# Antibody Fv mutations against a Deinococcus HTH gntR-type protein

Target, the HTH gntR-type domain-containing protein from Deinococcus: MLHLRVDPHSGIPIYLQILTTIKDAIEHGVLRQGDTLPTVRQLATEHRIAPNTVMKAYSELQREGLIESRPGVGTVIIAPSTTTRDLRVNSAIEHFRDAALRLRGLGVPRTTLQEVLSETYGTEEP

Starting antibody Fv, with residues numbered sequentially along each chain: VH: EVQLEESGGGLVTPGGSLRLSCAASGYTLSRYAMSWVRQTPEKRLEWVAFIFGPNSLTSYPDTVKGRFTISRDDAKNTLYLQMSSLQSEDTAMYYCTRDEKGTIRYWGRGTTLTVSS VL: QAVVTQESALTTSPGETVTLTCRSSTGAVTTANNANWVQEKPDHLFTGLIGATNNRMAGVPVRFSGSLIGGKAALTITGAQTEDEAIYFCALRYNIQWVFGGGTKLTVL

Computed backbone of the complex, before any changes:
Amino acid sequence: MLHLRVDPHSGIPIYLQILTTIKDAIEHGVLRQGDTLPTVRQLATEHRIAPNTVMKAYSELQREGLIESRPGVGTVIIAPSTTTRDLRVNSAIEHFRDAALRLRGLGVPRTTLQEVLSETYGTEEP
Amino acid sequence: EVQLEESGGGLVTPGGSLRLSCAASGYTLSRYAMSWVRQTPEKRLEWVAFIFGPNSLTSYPDTVKGRFTISRDDAKNTLYLQMSSLQSEDTAMYYCTRDEKGTIRYWGRGTTLTVSS
Amino acid sequence: QAVVTQESALTTSPGETVTLTCRSSTGAVTTANNANWVQEKPDHLFTGLIGATNNRMAGVPVRFSGSLIGGKAALTITGAQTEDEAIYFCALRYNIQWVFGGGTKLTVL
């Protein structure tokens, strides 16, 4: 069960604190596509937050296309996991950079690397 | 350099309480997901708590729900695990870990909790 | 509760390729399970190797690779070395929670 800390004295509405926390968690890959959030009632009860406040946060997330309600399952994250894809892409870029640095150290000219890259994307793409 | 150092372990009788600490250096603790993971005497690893973000989003498995509380002190850059109603099954080496975008990369050296009558 | 199962022990030799597997009681392992591989060496030294199924963490030797094979997560060590003798844990993600396997003790003789 997810638990949130909210600060009623911060001057930021509680629903916005909930909304921002969940969006930040999605951005950082802490919450991912297919994950379930607690029901409005569960989250409100366990965290002592007014149900309408949680409902407002969830409605905003749904309007933004980040979550959807699934009967019998709960509220599900539907945003693609950009963090997982970003990790895979960043790792691949790091390996590519390392390879390019090794080739540079061996004296391979920049134009040769450009030719290899062009061949990689050449006739194999439609 | 990222470093994690756990402390506060010891011997506790069943039903007792104990707070573990994890001092983090080399980064701002609140910017990352942090977890507590324990290794039992049978060498099994069990995730027991996680915390993320400035607003302290937390979660626990059912096995420790209601007995364990993860928290942090941002001024001291320190993670805590408050444990209560301890049982012999809680005997383990406790590690704090840092997740980065869903990967469990950094581990501390651990602190030992023994629950024995 | 999901159960994650690994080989209890495997033996290999220097220079050989060895593959460790990680099976889920709930069905085939997919990228949604965000498989992680963690190495434990003496004395209780834990190091993350692989995250997100196949993402090798910075500083991890290239001989370590992660994949999905036959509905299981897999850690492959291509050209095992004597310092790879260790216990290897997989962790699978289920709805924001992690479940670890029992660990595989790899012996390199």
């Amino acid at each position: 069960m997810l638990h949130l800390r909210v600060d009623p004295h911060s001057g930021i509405p509680i629903y916005l604190q909930i909304l921002t926390t969940i969006k930040d968690a999605i951005e950082h890959g802490v919450l991912r596509q297919g994950d379930t959030l607690p029901t409005v009632r569960q989250l409100a009860t366990e965290h002592r937050i007014a149900p309408n406040t949680v409902m407002k946060a969830y409605s905003e997330l749904q309007r933004e296309g980040l979550i959807e309600s699934r009967p019998g399952v709960g509220t599900v994250i539907i945003a693609p996991s950009t963090t997982t894809r970003d990790l895979r892409v960043n790792s691949a870029i790091e390996h590519f950079r390392d390879a390019a640095l090794r080739l540079r150290g061996l004296g391979v000219p920049r134009t040769t690397l450009q030719e290899v890259l062009s061949e990689t994307y050449g006739t194999e793409e439609p | 350099e990222v470093q994690l150092e756990e402390s506060g372990g010891g011997l506790v009788t069943p039903g007792g309480s104990l707070r573990l600490s994890c001092a983090a250096s080399g980064y701002t603790l609140s910017r990352y997901a942090m977890s507590w993971v324990r290794q039992t005497p049978e060498k099994r690893l069990e995730w027991v708590a996680f915390i993320f973000g400035p607003n302290s989003l937390t979660s626990y498995p059912d096995t420790v729900k209601g007995r364990f509380t993860i928290s942090r002190d941002d001024a001291k850059n320190t993670l805590y695990l408050q444990m209560s109603s301890l049982q012999s099954e809680d005997t383990a080496m406790y590690y704090c870990t840092r997740d980065e975008k869903g990967t469990i990369r950094y581990w501390g050296r651990g602190t030992t909790l023994t629950v024995s009558s | 509760q999901a159960v994650v199962t690994q080989e209890s022990a495997l033996t290999t030799s220097p220079g050989e390729t060895v593959t460790l597997t990680c099976r889920s009681s709930t069905g085939a392992v997919t990228t949604a399970n965000n498989a992680n591989w963690v190495q434990e060496k003496p004395d209780h030294l834990f190091t993350g190797l692989i995250g997100a199924t196949n993402n090798r963490m910075a500083g991890v030797p290239v001989r370590f690779s992660g994949s999905l094979i036959g509905g299981k997560a897999a850690l492959t060590i291509t050209g095992a070395q004597t310092e790879d003798e260790a216990i290897y844990f997989c962790a699978l993600r289920y709805n924001i929670q992690w479940v670890f396997g029992g660990g595989t003790k790899l012996t390199v003789l």

In this document, structures and effects on binding alike are inferred by computation, not observed in experiments.

## Round 1: heavy-chain Phe52Gln and Asn55Tyr

Put simply, Phe52Gln with Asn55Tyr was predicted to make this binder stick to the target far less tightly. Both positions are in CDR-H2. In the template, heavy-chain Phe52 lay against target Asp24, Ala25, His28 and Val30, while heavy-chain Asn55 hydrogen-bonded to target Thr21 and paired backbone to backbone with target Arg5. Neither replacement could be placed reliably in the model. Glutamine probably suited the Ala25 and Val30 surface poorly, being polar and lacking an aromatic ring. The two mutations were not separated, and the template stayed unchanged.

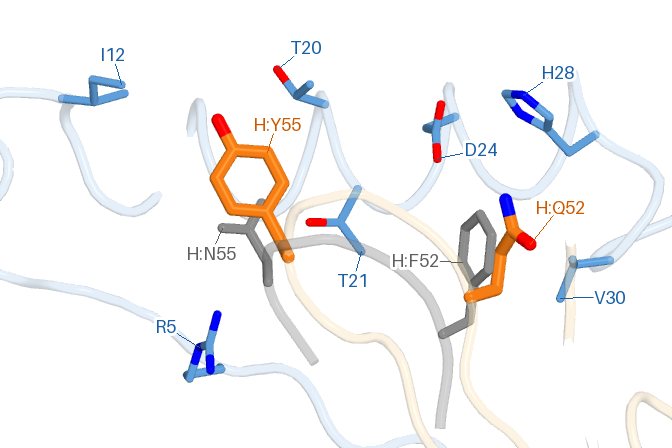
Close-up of heavy-chain Phe52Gln and Asn55Tyr, old side chains in gray and new ones in orange, with target residues including Thr21, Asp24, His28 and Val30 in blue. In every panel, a dashed line is a polar contact in that particular model; a bond that most other predictions lack is treated as absent in the text.

## Round 2: heavy-chain Thr58Glu and light-chain Ile96Met

The pair Thr58Glu and Ile96Met was expected to weaken binding. Heavy-chain Thr58, in CDR-H2, met target His3 through a backbone hydrogen bond. Glutamate kept that bond and added a salt bridge to target Arg5, a sensible match of charges. In CDR-L3, light-chain Ile96 had rested on target Leu2 and Asp35; methionine kept Leu2 but exchanged Asp35 for Leu31. Heavy-chain Arg105 also gained a salt bridge to target Asp98. These contacts do not explain the loss, and neither mutation can be blamed alone. Neither was kept.

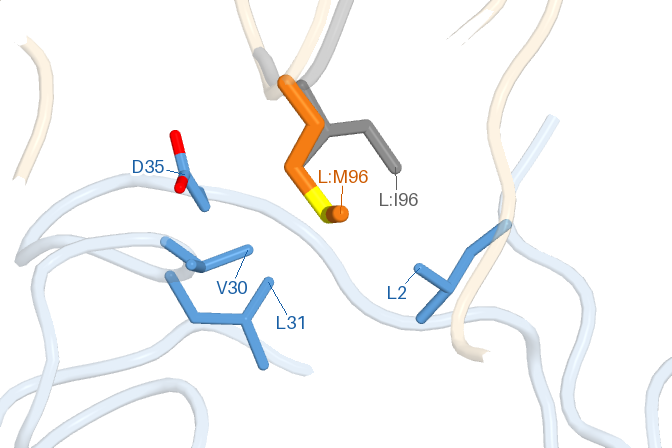
Close-up of light-chain Ile96Met with target residues Leu2, Val30, Leu31 and Asp35.

## Round 3: heavy-chain Ser56Pro and Thr58Asp

The affinity of the Ser56Pro and Thr58Asp variant probably stayed about level with the running best. At position 56 in CDR-H2, proline still lay against target Arg5 and gained a backbone-to-backbone hydrogen bond with it. Heavy-chain Asp58 kept the backbone bond to target His3, added a side-chain hydrogen bond to the same residue, and formed a salt bridge with Arg5. Against these gains, heavy-chain Asn55 lost its contacts with target Thr21, which may have offset them. The template was left as it was.

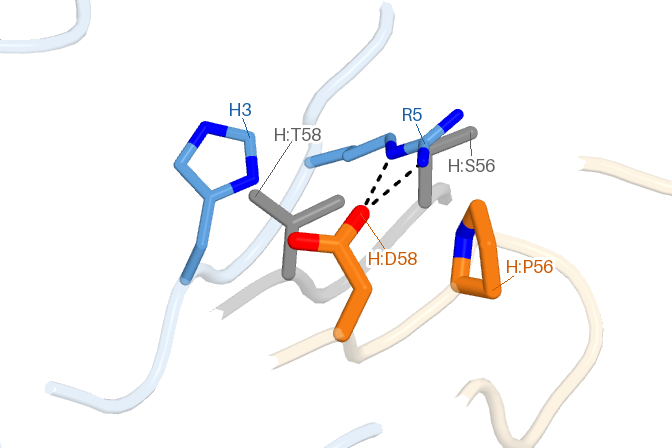
Close-up of heavy-chain Ser56Pro and Thr58Asp with target residues His3 and Arg5.

## Round 4: heavy-chain Ser56Asp and Leu57Phe

Here Ser56Asp and Leu57Phe were examined together. Binding to the target was predicted to be diminished by them. On paper the contacts grew. Heavy-chain Asp56 formed a salt bridge with target Arg5, where serine had only rested against it. Heavy-chain Leu57 had covered target Leu2, Leu4 and Thr21; the larger phenylalanine held all three and also reached Ala25, Val30 and Leu31. So the modelled contacts do not account for the poorer result, and the pair leaves open which change did the harm. Both were dropped.

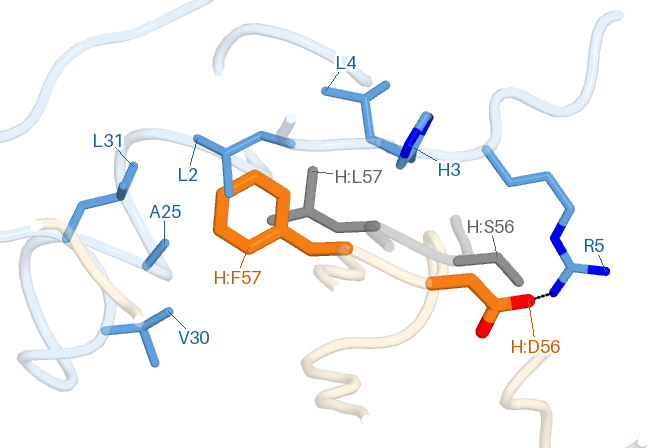
Close-up of heavy-chain Ser56Asp and Leu57Phe with target residues including Leu2, Arg5, Ala25, Val30 and Leu31.

## Round 5: heavy-chain Thr58Asp and Lys101Leu

Owing to Thr58Asp and Lys101Leu, the complex was predicted to strengthen, and both mutations were carried into the template. Heavy-chain Asp58 again made a salt bridge with target Arg5 while keeping its backbone bond to His3. In CDR-H3, heavy-chain Lys101 had touched target Leu87 and used its backbone to bond Arg32. Leucine gave up that bond but lay against both Leu87 and Arg88, and an uncharged side chain probably suited Leu87 better. The binder also shifted in the model, bringing heavy-chain Arg31 against target Glu94, so the gain cannot be pinned on either mutation.

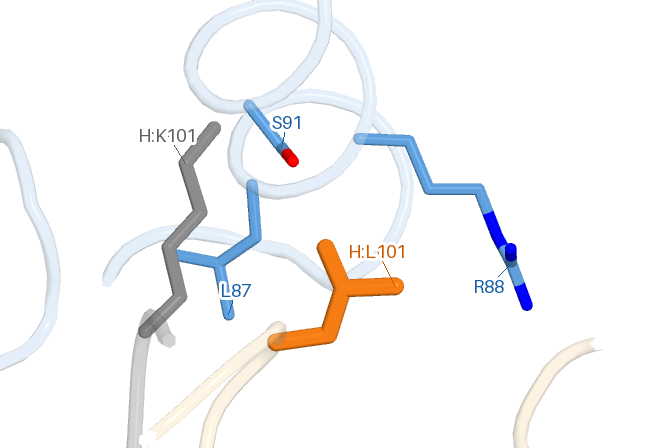
Close-up of heavy-chain Lys101Leu, with the old binder laid onto the new pose, and target residues Leu87, Arg88 and Ser91.

## Round 6: heavy-chain Arg31Leu and Ser59Phe

I'd call Arg31Leu with Ser59Phe a clear loser for binding the target, as far as the prediction goes. In CDR-H1, heavy-chain Arg31 held a salt bridge with target Glu94, despite having the like-charged Arg97 nearby. Leucine carries no charge, so the salt bridge vanished, leaving only a glancing contact with Asp98. In CDR-H2, heavy-chain Ser59 had hydrogen-bonded to the backbone of target Met1 and rested on Leu2; phenylalanine lay against both but lost the bond. Losing the charge pair probably hurt, though the two mutations were never tested apart. The template stood.

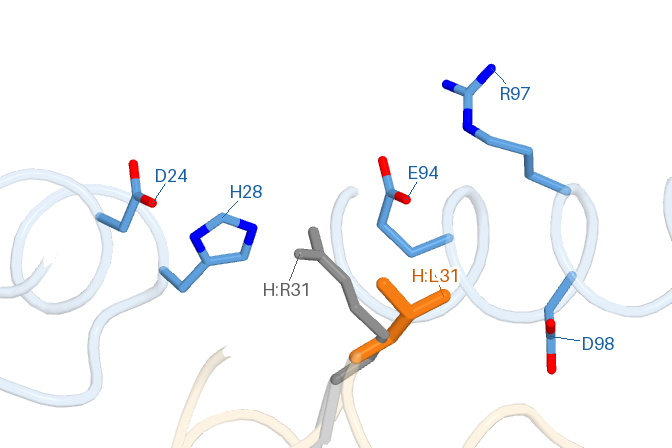
Close-up of heavy-chain Arg31Leu with target residues Asp24, His28, Glu94, Arg97 and Asp98.

## Round 7: heavy-chain Asn55Glu and Arg98Gln

Put simply, Asn55Glu with Arg98Gln was predicted to make this binder stick to the target far less tightly. In the current template, heavy-chain Asn55 made only light contact with target Arg5, Gln17 and Thr21. Glutamate was left grazing Thr20 and Thr21, neither of which offers a positive charge to pair with. In CDR-H3, heavy-chain Arg98 had just brushed target His95, and glutamine made no lasting contact. Nearby, heavy-chain Leu57 came away from Leu31 and heavy-chain Leu101 from Arg88. Those wider losses may matter more than the small direct ones. Neither mutation was kept.

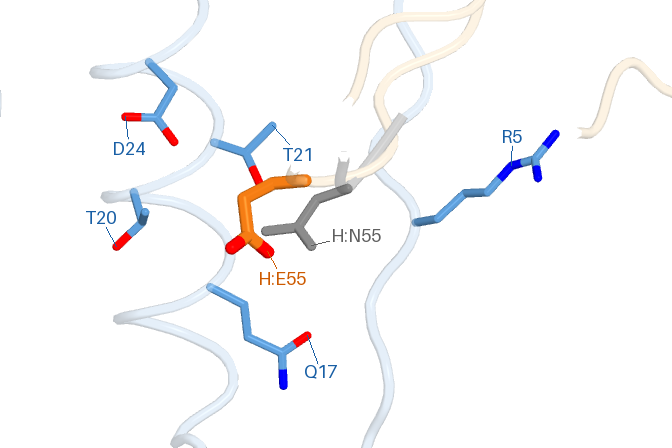
Close-up of heavy-chain Asn55Glu with target residues Arg5, Gln17, Thr20, Thr21 and Asp24.

## Round 8: heavy-chain Phe52Tyr and Ser56Pro

The combination of Phe52Tyr and Ser56Pro was expected to improve binding, and both mutations entered the template. Heavy-chain Tyr52 kept an aromatic ring against target Ala25 and Val30 and added a hydrogen bond to Asp24. That is probably a good fit for a spot where an acidic residue borders a greasy patch. Heavy-chain Pro56 preserved what serine had done with target Arg5, both the contact and the backbone pairing. Around them, heavy-chain Asn55 now bonded to the backbone of Arg5, and heavy-chain Leu57 regained Thr21. The credit belongs to the pair.

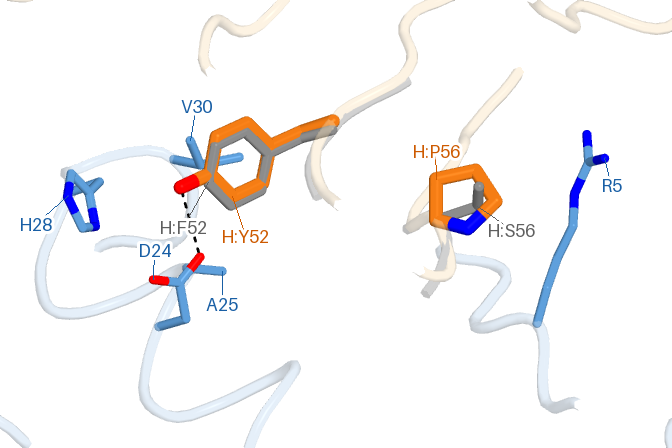
Close-up of heavy-chain Phe52Tyr and Ser56Pro with target residues Arg5, Asp24, Ala25, His28 and Val30.

## Round 9: light-chain Arg93Gln and Asn95His

The affinity of the Arg93Gln and Asn95His variant probably sank far below the running best. Both residues belong to CDR-L3. Light-chain Arg93 had formed a salt bridge with target Asp35 and hydrogen-bonded to the backbone of Val30; the uncharged glutamine only skimmed Arg32. Light-chain Asn95 had bonded to target Thr36 through both its side chain and its backbone, whereas histidine turned to Asp35 and Arg32. The lost charge pair with Asp35 is a likely contributor. Heavy-chain Arg31 also lost its salt bridge to Glu94, so the damage was spread out. The template did not change.

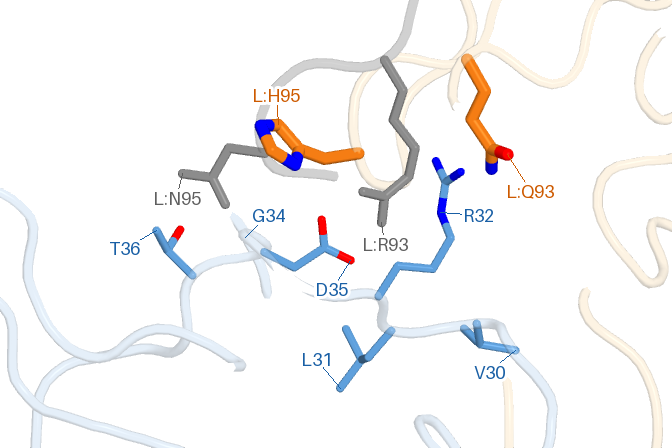
Close-up of light-chain Arg93Gln and Asn95His with target residues including Val30, Arg32, Asp35 and Thr36.

## Round 10: heavy-chain Tyr32Trp and Ala33Gln

Here Tyr32Trp and Ala33Gln were examined as a pair. Binding to the target was predicted to be enhanced by them, and both were carried forward. In CDR-H1, heavy-chain Tyr32 had made only light contact with target Glu94, His95 and Asp98. Tryptophan settled firmly against Ser91, Glu94 and His95. Next to it, heavy-chain Ala33 had scarcely met Val30, while glutamine lay well against it. Both new side chains are larger, which probably let them cover target surface that the old ones left open. Their separate contributions are unknown.

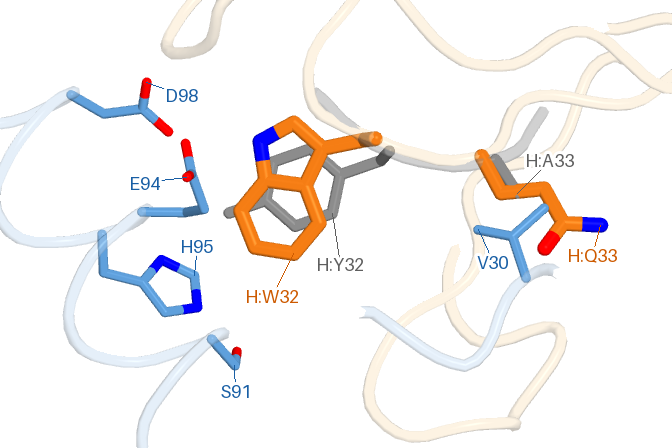
Close-up of heavy-chain Tyr32Trp and Ala33Gln with target residues Val30, Ser91, Glu94, His95 and Asp98.

## Round 11: heavy-chain Thr28Val and Tyr52Arg

Owing to Thr28Val and Tyr52Arg, the complex was predicted to weaken greatly. Heavy-chain Thr28, in CDR-H1, had only light contact with target Asp98 and Leu101. Heavy-chain Tyr52 did much more, bonding to target Asp24 and covering Ala25 and Val30. The model could not settle either replacement. Arginine's charge could in principle suit Asp24, but it has no aromatic ring to lay on Ala25 and Val30, which may be why it failed. The template kept Thr28 and Tyr52.

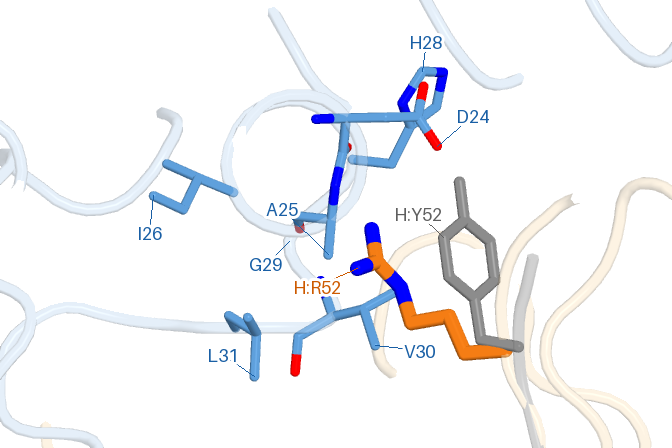
Close-up of heavy-chain Tyr52Arg, with the variant laid onto the earlier design's pose, and target residues including Asp24, Ala25, His28 and Val30.

## Round 12: heavy-chain Arg31Lys and Glu100Gly

I'd call Arg31Lys with Glu100Gly a heavy loser for binding the target, again by prediction. Lysine keeps the positive charge of heavy-chain Arg31, yet it held no stable contact, and the salt bridge to target Glu94 was gone from this position. In CDR-H3, heavy-chain Glu100 had hydrogen-bonded to target His95; glycine has no side chain with which to do so. The binder also shifted, and heavy-chain Trp32 came away from Glu94 and His95. New salt bridges from heavy-chain Arg98 and Arg105 evidently did not compensate. Both mutations were discarded.

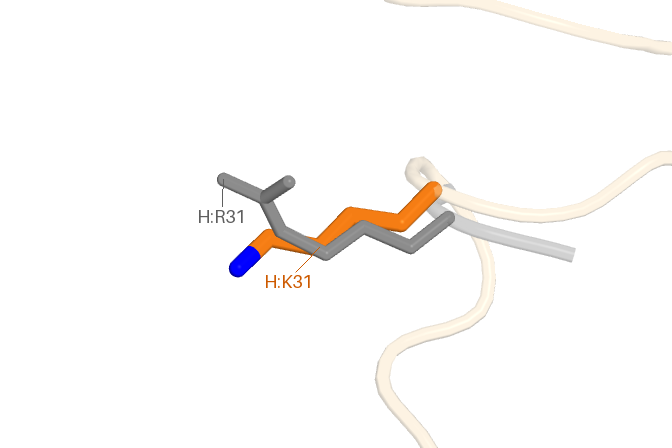
Close-up of heavy-chain Arg31Lys, with the old binder laid onto the new pose and no target residue close enough to be drawn.

## Round 13: heavy-chain Thr28Ala and Gln33Asp

Put simply, Thr28Ala with Gln33Asp was predicted to make this binder stick to the target far less tightly. Heavy-chain Thr28 was already a light contact, and alanine made none that lasted. Heavy-chain Gln33 had lain against target Val30, but aspartate scarcely reached it; a shorter, charged side chain is probably a poor partner for valine. The pose moved as well, and heavy-chain Arg31 lost its contact and salt bridge with Glu94. The template was retained.

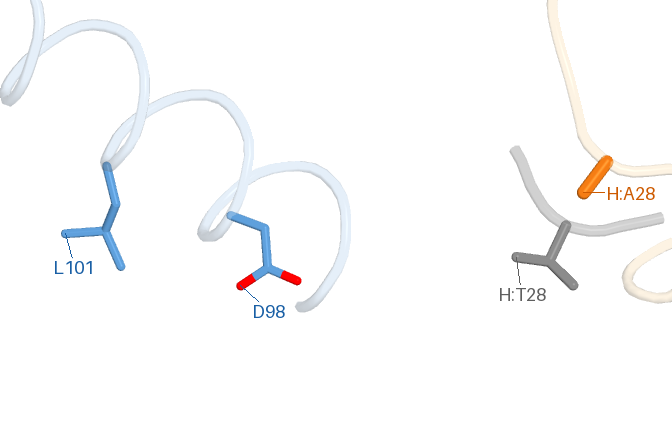
Close-up of heavy-chain Thr28Ala with target residues Asp98 and Leu101.

## Round 14: heavy-chain Tyr52Lys and Ser59Trp

The pair Tyr52Lys and Ser59Trp was expected to weaken binding severely. Heavy-chain Lys52 kept only Val30 of the surface that tyrosine had covered, losing both Ala25 and the hydrogen bond to target Asp24. Its opposite charge to Asp24 did not rescue the contact, and the missing aromatic ring probably mattered. Heavy-chain Trp59 lay against target Met1 and Leu2 but gave up serine's bond to the Met1 backbone. Heavy-chain Gln33 also left Val30. Neither mutation was adopted.

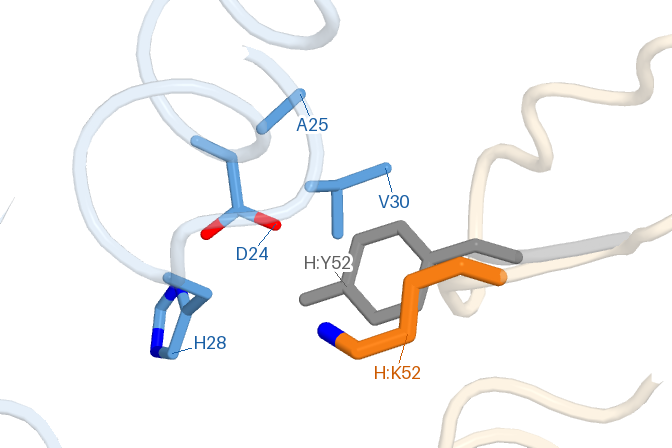
Close-up of heavy-chain Tyr52Lys with target residues Asp24, Ala25, His28 and Val30.

## Round 15: heavy-chain Asp58Glu and light-chain Asn95Glu

The affinity of the Asp58Glu and Asn95Glu variant probably stayed about level with the running best. Heavy-chain Glu58 has the same charge as aspartate and kept the salt bridge to target Arg5 and the backbone bond to His3, losing only the side-chain bond to His3. Light-chain Glu95 gave up both hydrogen bonds to Thr36 and merely grazed Gly34, Asp35 and Thr36. The preserved charge at position 58 may have helped hold the balance. With no predicted gain, the template stayed.

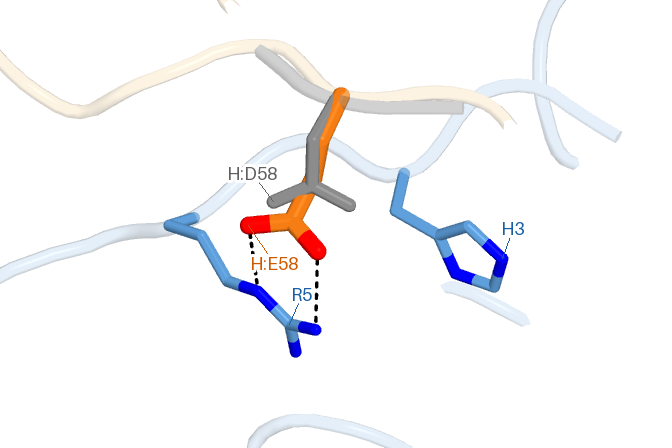
Close-up of heavy-chain Asp58Glu with target residues His3 and Arg5.

## Round 16: heavy-chain Ser59Leu and Leu101Ser

Here Ser59Leu and Leu101Ser were examined. Binding to the target was predicted to be essentially unaffected by them. Heavy-chain Leu59 rested on target Met1 and Leu2 in place of serine's bond to the Met1 backbone. Heavy-chain Ser101 gave up Arg88 but stayed against Leu87 and hydrogen-bonded to Ser91. Elsewhere, heavy-chain Asn55 lost its bond to Thr21. Polar bonds probably replaced greasy contact at about equal value. Neither mutation was carried forward.

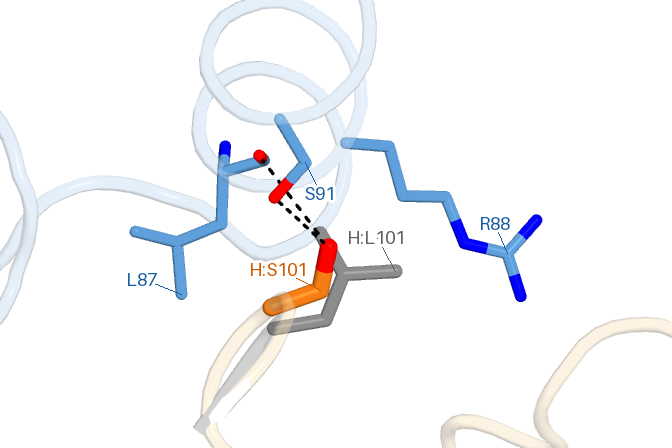
Close-up of heavy-chain Leu101Ser with target residues Leu87, Arg88 and Ser91.

## The best design

The best design was the template set in round 10. It carried six heavy-chain mutations: Tyr32Trp, Ala33Gln, Phe52Tyr, Ser56Pro, Thr58Asp and Lys101Leu. Its binding was predicted to be far stronger than that of the starting antibody.

Final design: VH: EVQLEESGGGLVTPGGSLRLSCAASGYTLSRWQMSWVRQTPEKRLEWVAFIYGPNPLDSYPDTVKGRFTISRDDAKNTLYLQMSSLQSEDTAMYYCTRDELGTIRYWGRGTTLTVSS VL: QAVVTQESALTTSPGETVTLTCRSSTGAVTTANNANWVQEKPDHLFTGLIGATNNRMAGVPVRFSGSLIGGKAALTITGAQTEDEAIYFCALRYNIQWVFGGGTKLTVL

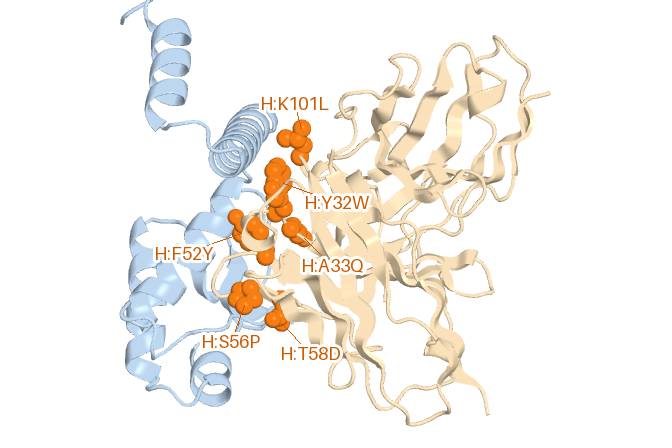
The whole final complex, with the target in pale blue, the binder in pale orange, and the side chains that differ from the start as orange spheres.

## What this target wants from a binder

The predictions favor a heavy chain that does most of the work. At position 52, they favor an aromatic side chain against target Ala25 and Val30, ideally tyrosine, which also bonds to Asp24. Glutamine, arginine and lysine all appeared in pairs that fared far worse, so a positive charge facing Asp24 is no substitute.

At position 58, an acid suits target Arg5. Aspartate was part of an improvement, and glutamate was level in one pair but worse in another. Position 56 accepts proline, while position 55 is best left as asparagine, since tyrosine and glutamate both came in failing pairs.

In CDR-H1, the predictions favor arginine at 31 facing Glu94, tryptophan at 32 against Ser91, Glu94 and His95, and glutamine at 33 against Val30. Leucine or lysine at 31 and aspartate at 33 are best avoided, though each was tested with a partner. At position 101, leucine suits Leu87 and Arg88, and serine looked tolerable.

On the light chain, keeping Arg93 beside Asp35 is prudent. Asn95 seems more flexible, because glutamate there came in a pair that held level. Finally, added contacts alone are a poor guide: several variants gained salt bridges or greasy contact and were still predicted to bind worse.